# A nanobody against a DUF4145 domain-containing protein

The target is a DUF4145 domain-containing protein from Actinomycetes, possibly one domain of a longer chain: MTPIVQVREDFGSGYEADRPGIYYPSPRRISLAVPRDIRAEFSEARKCFEAKAYRAAVVMVRRTLEGTCVDQGATKRNLAANLQEMKESGKIDGVLAEWADLLRIAGNAGAHFGKEVSAQDAEDALDFAEALIDHIYVLRARFGEFKARHQPSTKDA

The starting binder is a 117-residue nanobody: QVQLAESGGGLVQPGGSLRLSCSASGGIDRLSYVGWYRQAPGKQRELVASIFSGWPDFTNYADSVKGRFTISRDNVEKRVYLEMNNLKPEDTAVYYCNAFRKGTIYWGQGTQVTVSS

Predicted structure:
């Protein structure tokens, strides 16, 4: 039997569910492993995109990532420092930190005066954010499981 | 579906140069993010260079390769290149192309780069 994740074809993939105007047996959803308030922030970013407010959409993607850092225990005053703290504490690895930093930069570009954000840029930012959020929460669960198998609870007390 | 193919690896002497290429097939309409990663035996996979061709355009490099490696893209051929100059034995690794499109992360099969006398 394939794992439940493979049965659902990784709901975050987008190949079956993400295209506008395509009807599906169920609506596309962000993983329930993502906390409700993070899902709400991302939903706001999606609303901005649907309203063609593309600068606002990428800024809301940055807000969503900041909320993710806070949920993961980061305490610094800016997103770059929070991402570095998360990398050093093992909450994200170097690949995920690179993607998060790219999203931070893209969100900052949307806030700069005189800079334009295309629909494609906003869509890509949303797609990155959704994938990063899923990987952060799913990847962390897998890493914790791996460590438990290789380090039998030396710190459980 | 989308498949990534790396090419351009091989054996080269220290101080030499190689150019890696990453191409996408299978009907992908655009590549906004492409990263080059490498993994040496016994080490974790690490970022080498990345390019984000959207708004804003930018590139990023690992400190160990700055000034020696250059990432670029060819929009007409839908390829991303990694030009590697002044190669050192510590650059020996399998190099992987990584791309992202529409909620899916793609990895290539890897190409071996070996820098040895």

The site is mostly helical. On the target, V95, W99, L102, I105, F128 and A131 offer nonpolar surface, bordered by acidic E98, D121, E123, D124 and D127 and by a loop containing K115 and V117. The nanobody meets it with all three CDRs and part of its framework.

All structures and binding effects here are computed by a model, not measured. Residues are numbered sequentially along each chain, not by an antibody scheme. Substitutions are always in the binder, and each variant is compared with the parent sequence, the best design up to that point.

## 1. I105->N

Binder I105, in CDR3, rests against target W99. Replacing it with asparagine is expected to hurt, and the variant has no reliable binding geometry. In this parent, the nonpolar contact with the indole ring probably helps seat the loop. Isoleucine stays.

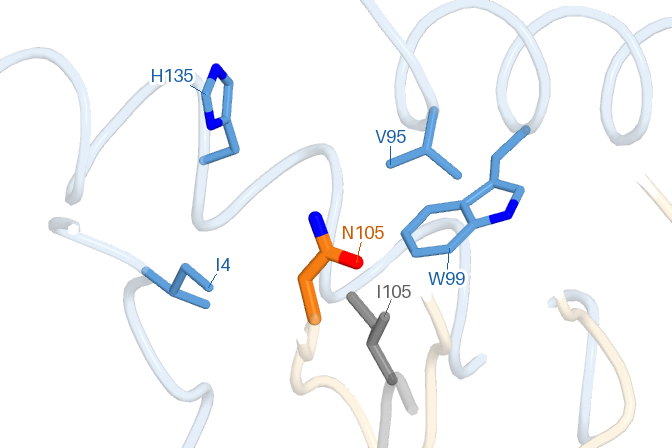
I105->N near target V95 and W99, with the old side chain gray, the new one orange and target residues blue. Here and below, any dashes link polar atoms that lie close in one sampled model; the text follows the consensus of the predictions, so the two can differ.

## 2. S50->R

Binder S50, in CDR2, hydrogen-bonds to target E98. The arginine variant ranks worse and cannot be placed with confidence. Although arginine complements glutamate in charge, it may be too long for a space that serine already bridges.

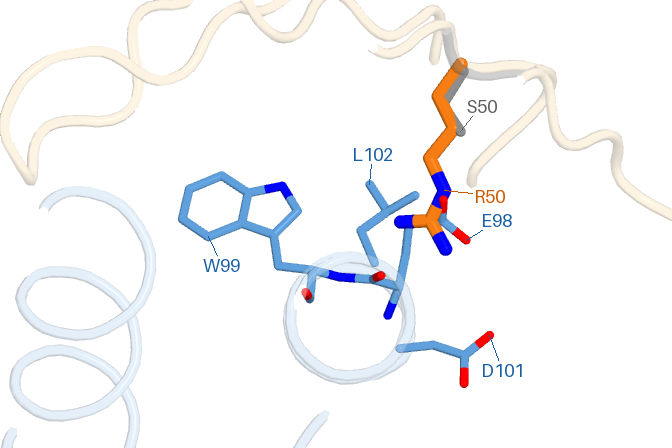
S50->R laid onto the parent's pose, beside target E98, W99, D101 and L102.

## 3. T104->I

Binder T104, in CDR3, has no consistent contact with the target. With isoleucine, computed binding is essentially unchanged. The binder repositions and the new side chain meets target Y23, but this peripheral contact apparently adds little. Threonine is retained.

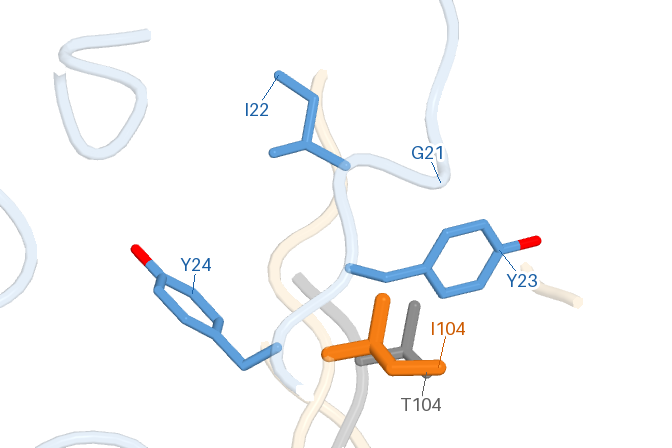
T104->I near target I22, Y23 and Y24, with the parent laid onto the variant's pose.

## 4. R30->G

Binder R30, in CDR1, lies against target Q120 and forms salt bridges with target E123 and D124. Glycine is disfavored by the calculation, which finds no dependable pose. The likely costs are lost charge pairing in this arrangement and a more flexible loop.

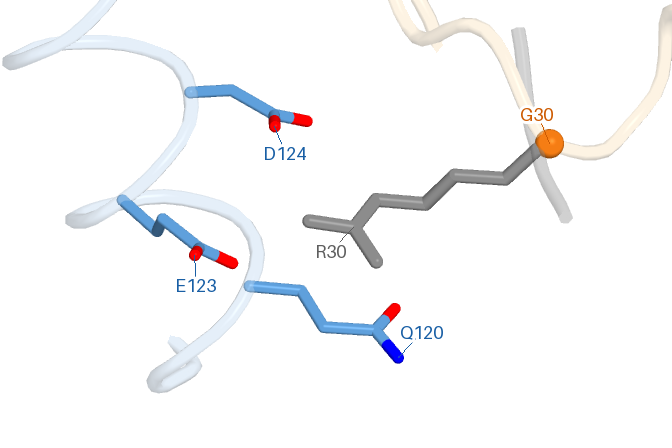
R30->G laid onto the parent's pose, near target Q120, E123 and D124.

## 5. F52->L

Binder F52, in CDR2, contacts target L102 and F128. The leucine variant is predicted to bind more weakly, and its placement is uncertain. Leucine is also hydrophobic, so the loss suggests a need for the size or flat face of an aromatic ring.

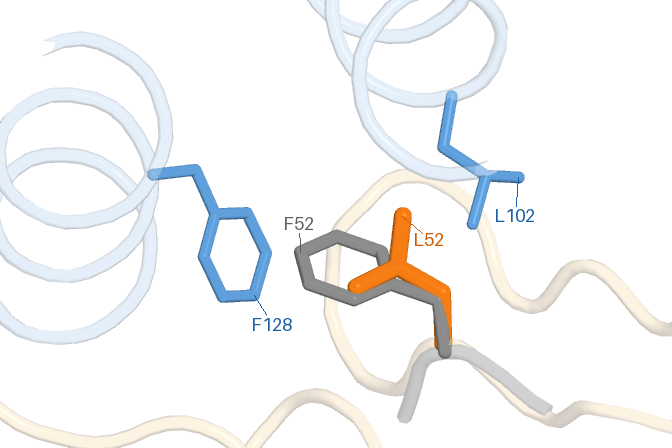
F52->L beside target L102 and F128.

## 6. P56->V

Binder P56, in CDR2, only grazes target I105 and A106. With valine, computed binding goes up. The new side chain settles against target I105 and the binder shifts, giving up the contacts of its R30 with target Q120, E123 and D124.

Removing proline's backbone constraint may let CDR2 fit the helix better. The result also suggests that the R30 salt bridges matter in one arrangement and are dispensable in another. This variant becomes the parent sequence.

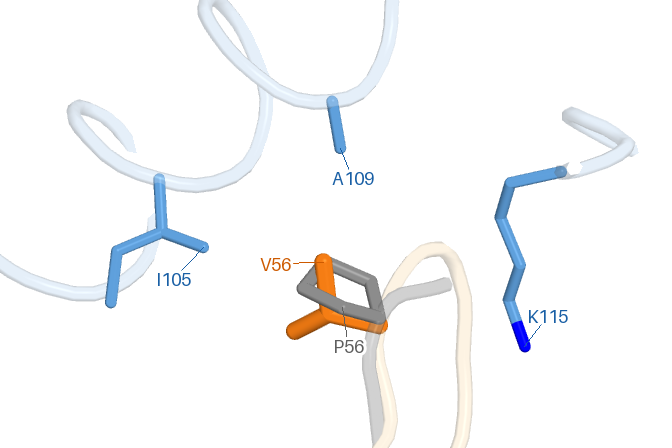
P56->V near target I105, A109 and K115, with the parent laid onto the variant's pose.

## 7. S32->N, F52->T, G54->A and D57->Y

In CDR1, binder S32 hydrogen-bonds to target D124. In CDR2, F52 contacts target L102, while G54 and D57 lightly brush target D121 and K115, respectively. Together the four substitutions rank worse and yield no trustworthy pose. Losing the ring at 52 is a plausible cause, given variant 5, but the effects cannot be separated.

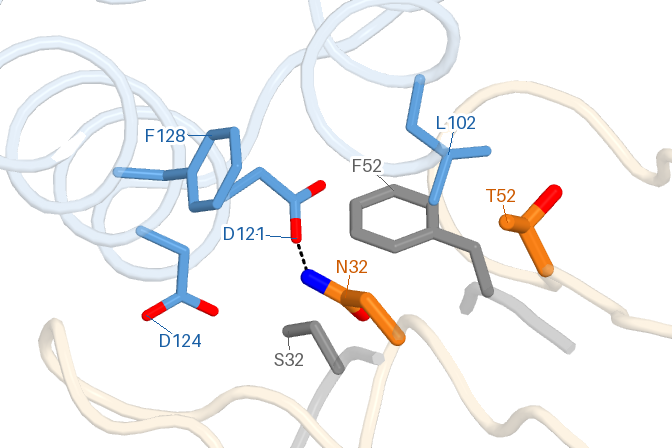
S32->N and F52->T near target L102, D121, D124 and F128.

## 8. I105->N

Asparagine now enters the parent that carries V56, where binder I105 still lies on target W99. Computed binding falls steeply, with no well-defined complex. The CDR2 change has apparently not relieved the dependence on this CDR3 contact.

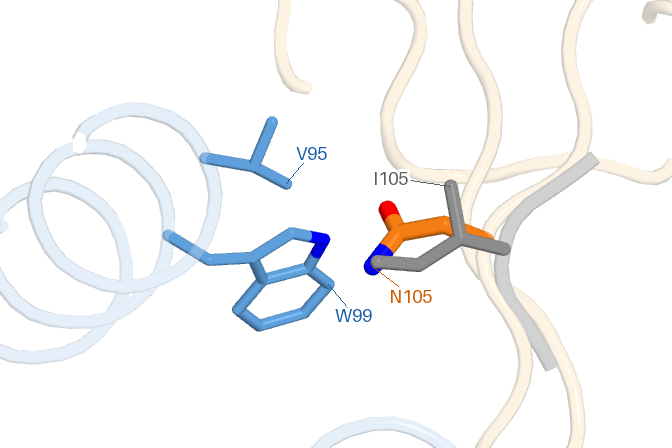
I105->N beside target V95 and W99.

## 9. F58->L

Binder F58, in CDR2, covers target L102 and I105. The leucine variant ranks about level with its parent. In an adjusted pose, L58 keeps only the contact with target I105. This position seems more tolerant of a smaller hydrophobe than position 52, but nothing is gained and phenylalanine remains.

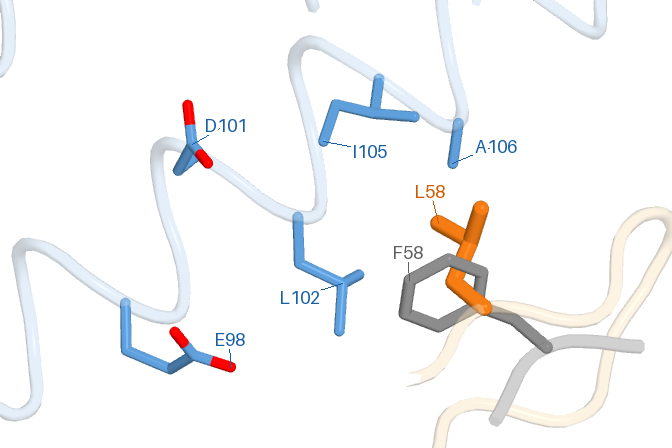
F58->L near target E98, L102 and I105.

## 10. S32->R

Binder S32 offers a hydrogen bond to target D124. Arginine in its place is predicted to bind more tightly. It forms salt bridges with both target D121 and D124, and as the binder moves, its I105 leaves target W99.

The two aspartates lie about a helical turn apart, a spacing that probably suits one long, positively charged side chain. R32 also re-engages the acidic patch that R30 left in variant 6. It joins V56 in the parent sequence.

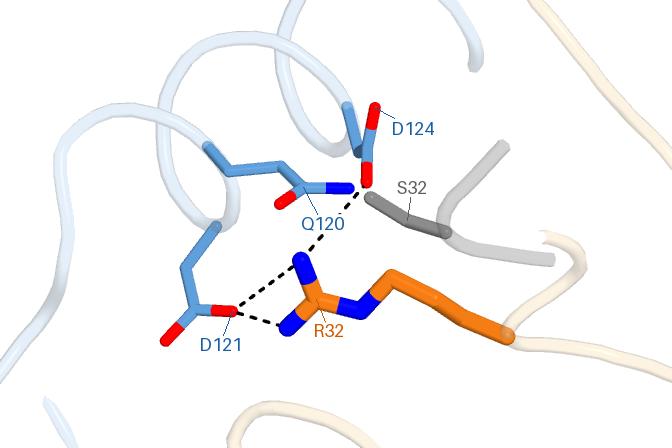
S32->R beside target Q120, D121 and D124.

## 11. I105->N

In the new parent, binder I105 contacts target V95 instead of W99. The change to asparagine is strongly disfavored by the calculation, and no credible pose emerges. This parent, too, seems to rely on nonpolar contact at 105, even with a different partner.

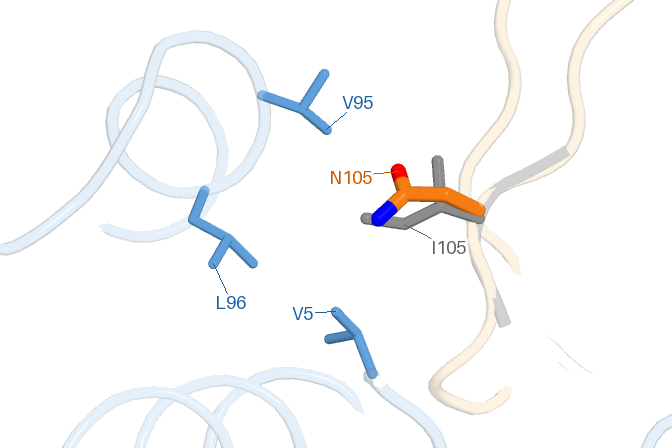
I105->N laid onto the parent's pose, near target V5, V95 and L96.

## 12. Y33->I

Binder Y33, in CDR1, hydrogen-bonds to target E98 and presses against target E98, W99 and L102. Isoleucine is expected to hurt considerably.

I33 reaches target W99, L102 and F128 but not E98. In the altered pose, binder F58 gains target I105, while binder W55 loses its contacts with target L102 and I105, including a hydrogen bond to the L102 backbone. Tyrosine probably serves both the nonpolar patch and its acidic edge, and helps position CDR2.

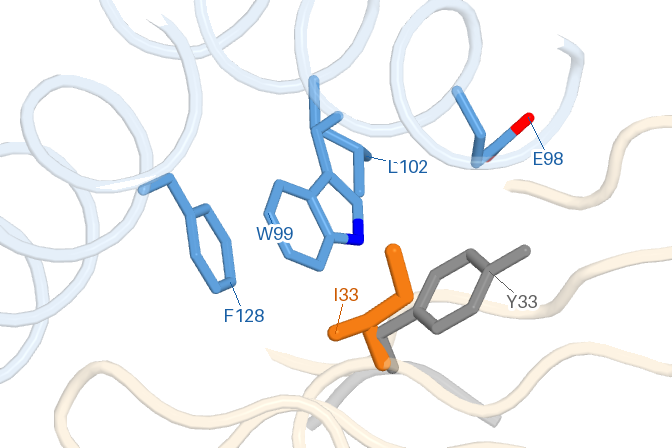
Y33->I among target E98, W99, L102 and F128.

## 13. F58->L, F100->L, G103->L and T104->I

Binder F58 contacts target L102. In CDR3, F100 spans target W99, D127, F128 and A131. Binder G103 skims target Q6, D127 and A131, and T104 skims Q6. The combination ranks far worse.

The pose changes, with binder L58 on target I105 and L100 keeping only W99 and F128. Binder L103 meets target Y24, D127, E130 and A131, and I104 grazes target I22 and Y24. Binder Y33 loses its hydrogen bond to target E98, and W55 trades its hold on target L102 for a hydrogen bond to the A106 backbone.

The substitutions at 58 and 104 were each neutral in earlier parents. Suspicion therefore falls on the smaller side chain at 100 and the added bulk near carboxylates at 103, though neither is isolated.

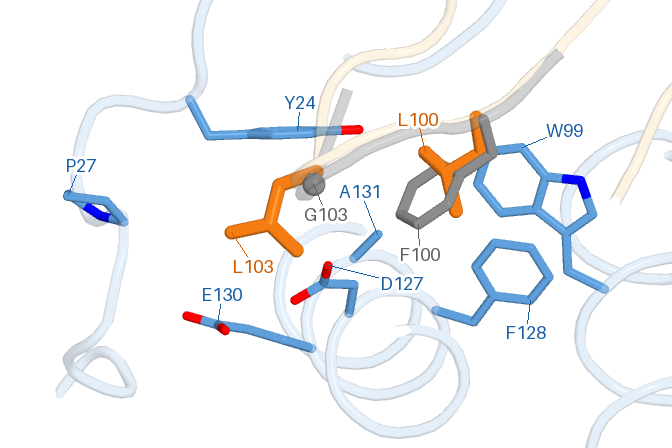
G103->L and F100->L near target Y24, W99, D127, F128, E130 and A131, with the parent laid onto the variant's pose.

## 14. F52->W, F58->Y, K102->R and I105->N

Binder F52 and F58 both contact target L102. In CDR3, K102 is at the fringe of target D127, and I105 rests on target V95. This set is favored by the calculation and becomes the parent sequence.

Binder W52 keeps target L102 and adds packing and a hydrogen bond with target D124. Y58 hydrogen-bonds to target E98 and lies against E98, L102 and I105. R102 only brushes target E123 and D127, while N105 sits on target W99. As the pose shifts, binder Y33 gains target F128. Binder W55 leaves target L102 and I105 for target V58 and a hydrogen bond to the A106 backbone.

Both new rings supply a hydrogen-bond donor while preserving nonpolar contact, which may explain the gain, although no substitution can be credited alone. Asparagine at 105, unfavorable by itself in three parents, is accommodated here, perhaps because CDR2 bears more of the load.

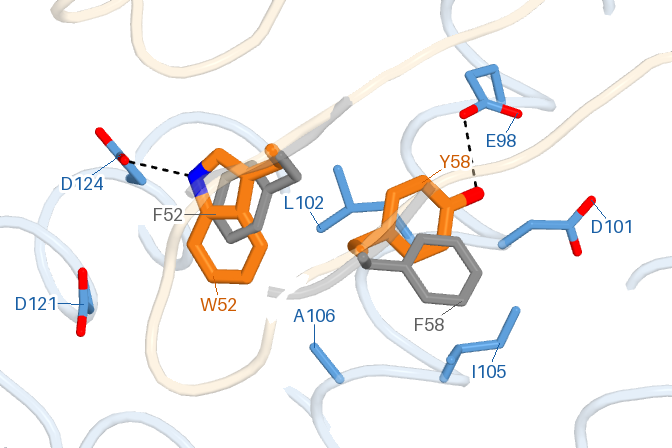
F52->W and F58->Y near target E98, L102, I105 and D124, with the parent laid onto the variant's pose.

## 15. N98->W

Binder N98, at the base of CDR3, makes only glancing contact with target V95 and W99. With tryptophan, computed binding drops sharply and the pose is unresolved. A light contact need not mean spare room, and the indole may crowd the target or neighboring binder residues.

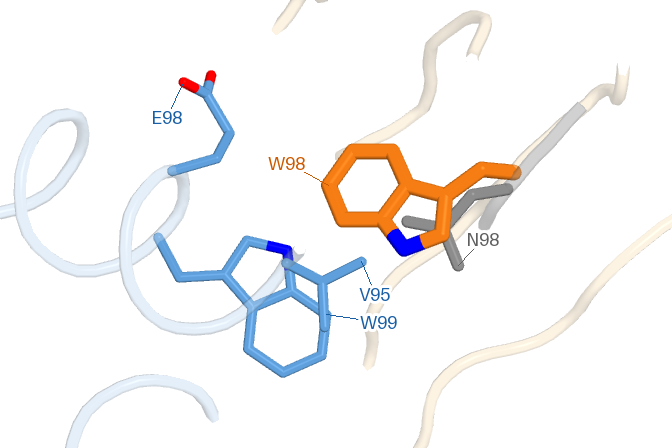
N98->W laid onto the parent's pose, near target V95, E98 and W99.

## 16. V56->D, N98->M, F100->K and N105->V

Binder V56 now contacts target A106 and A109, and N98 grazes target V95 and W99. Binder F100 lies on target W99, D127 and F128, and N105 on W99. The variant is predicted to bind much more weakly and has no convincing placement. Putting charges at two nonpolar contacts, 56 and 100, is a likely cause, but individual contributions are unknown. The parent is kept.

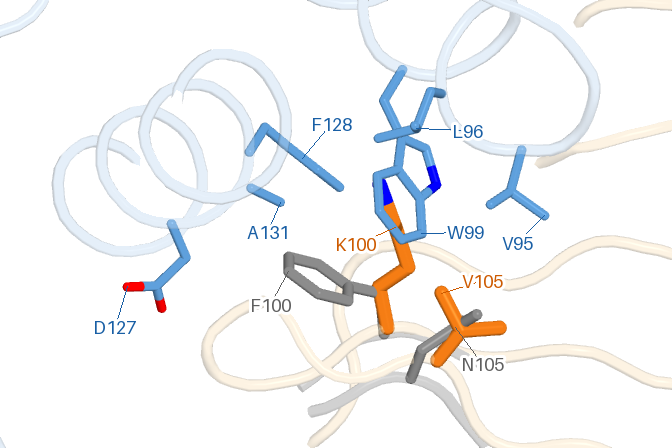
F100->K and N105->V laid onto the parent's pose, near target V95, W99, D127 and F128.

## The resulting design

Variant 14 is the best overall, carrying S32->R, F52->W, P56->V, F58->Y, K102->R and I105->N. It ranks far better than the starting nanobody, and its predicted interface is moderately confident.

Its sequence is: QVQLAESGGGLVQPGGSLRLSCSASGGIDRLRYVGWYRQAPGKQRELVASIWSGWVDYTNYADSVKGRFTISRDNVEKRVYLEMNNLKPEDTAVYYCNAFRRGTNYWGQGTQVTVSS

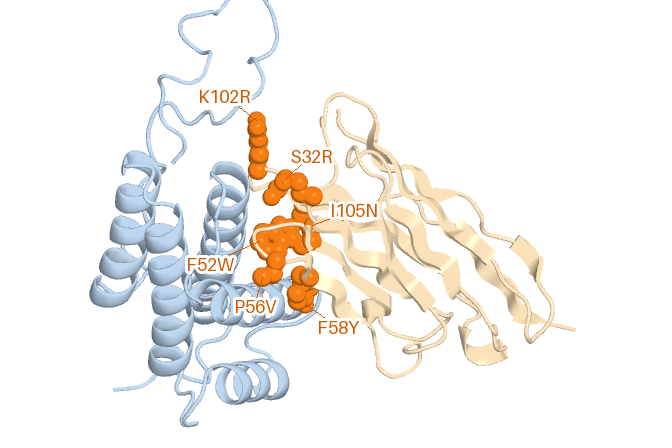
The final complex, with the target pale blue, the binder pale orange and side chains that differ from the start as orange spheres.

## What this target wants from a binder

The predictions favor aromatic cover over target W99, L102 and F128, supplied by binder Y33, W52, Y58 and F100. At the acidic border, rings that also donate hydrogen bonds appear well suited: binder W52 pairs with target D124, and Y58 joins S50 and N60 around target E98. Arginine is favored at binder position 32, where it reaches target D121 and D124.

A small hydrophobe suits binder position 56, beside target A106 and A109. Binder W55 lies among target V58, A106, G110, V117, D121 and A125, and framework Y37 and W107 cover target V95. These three are never varied, so their importance is inferred from contacts alone.

The calculations argue against aliphatic replacements at binder positions 33 and 52, arginine at 50 and tryptophan at 98. Glycine at 30 is disfavored in the starting design, and evidence from combined substitutions cautions against charge at 56 or loss of the ring at 100. Position 105 depends on context: isoleucine is preferred in every single-substitution comparison, and asparagine is accepted only alongside W52, Y58 and R102.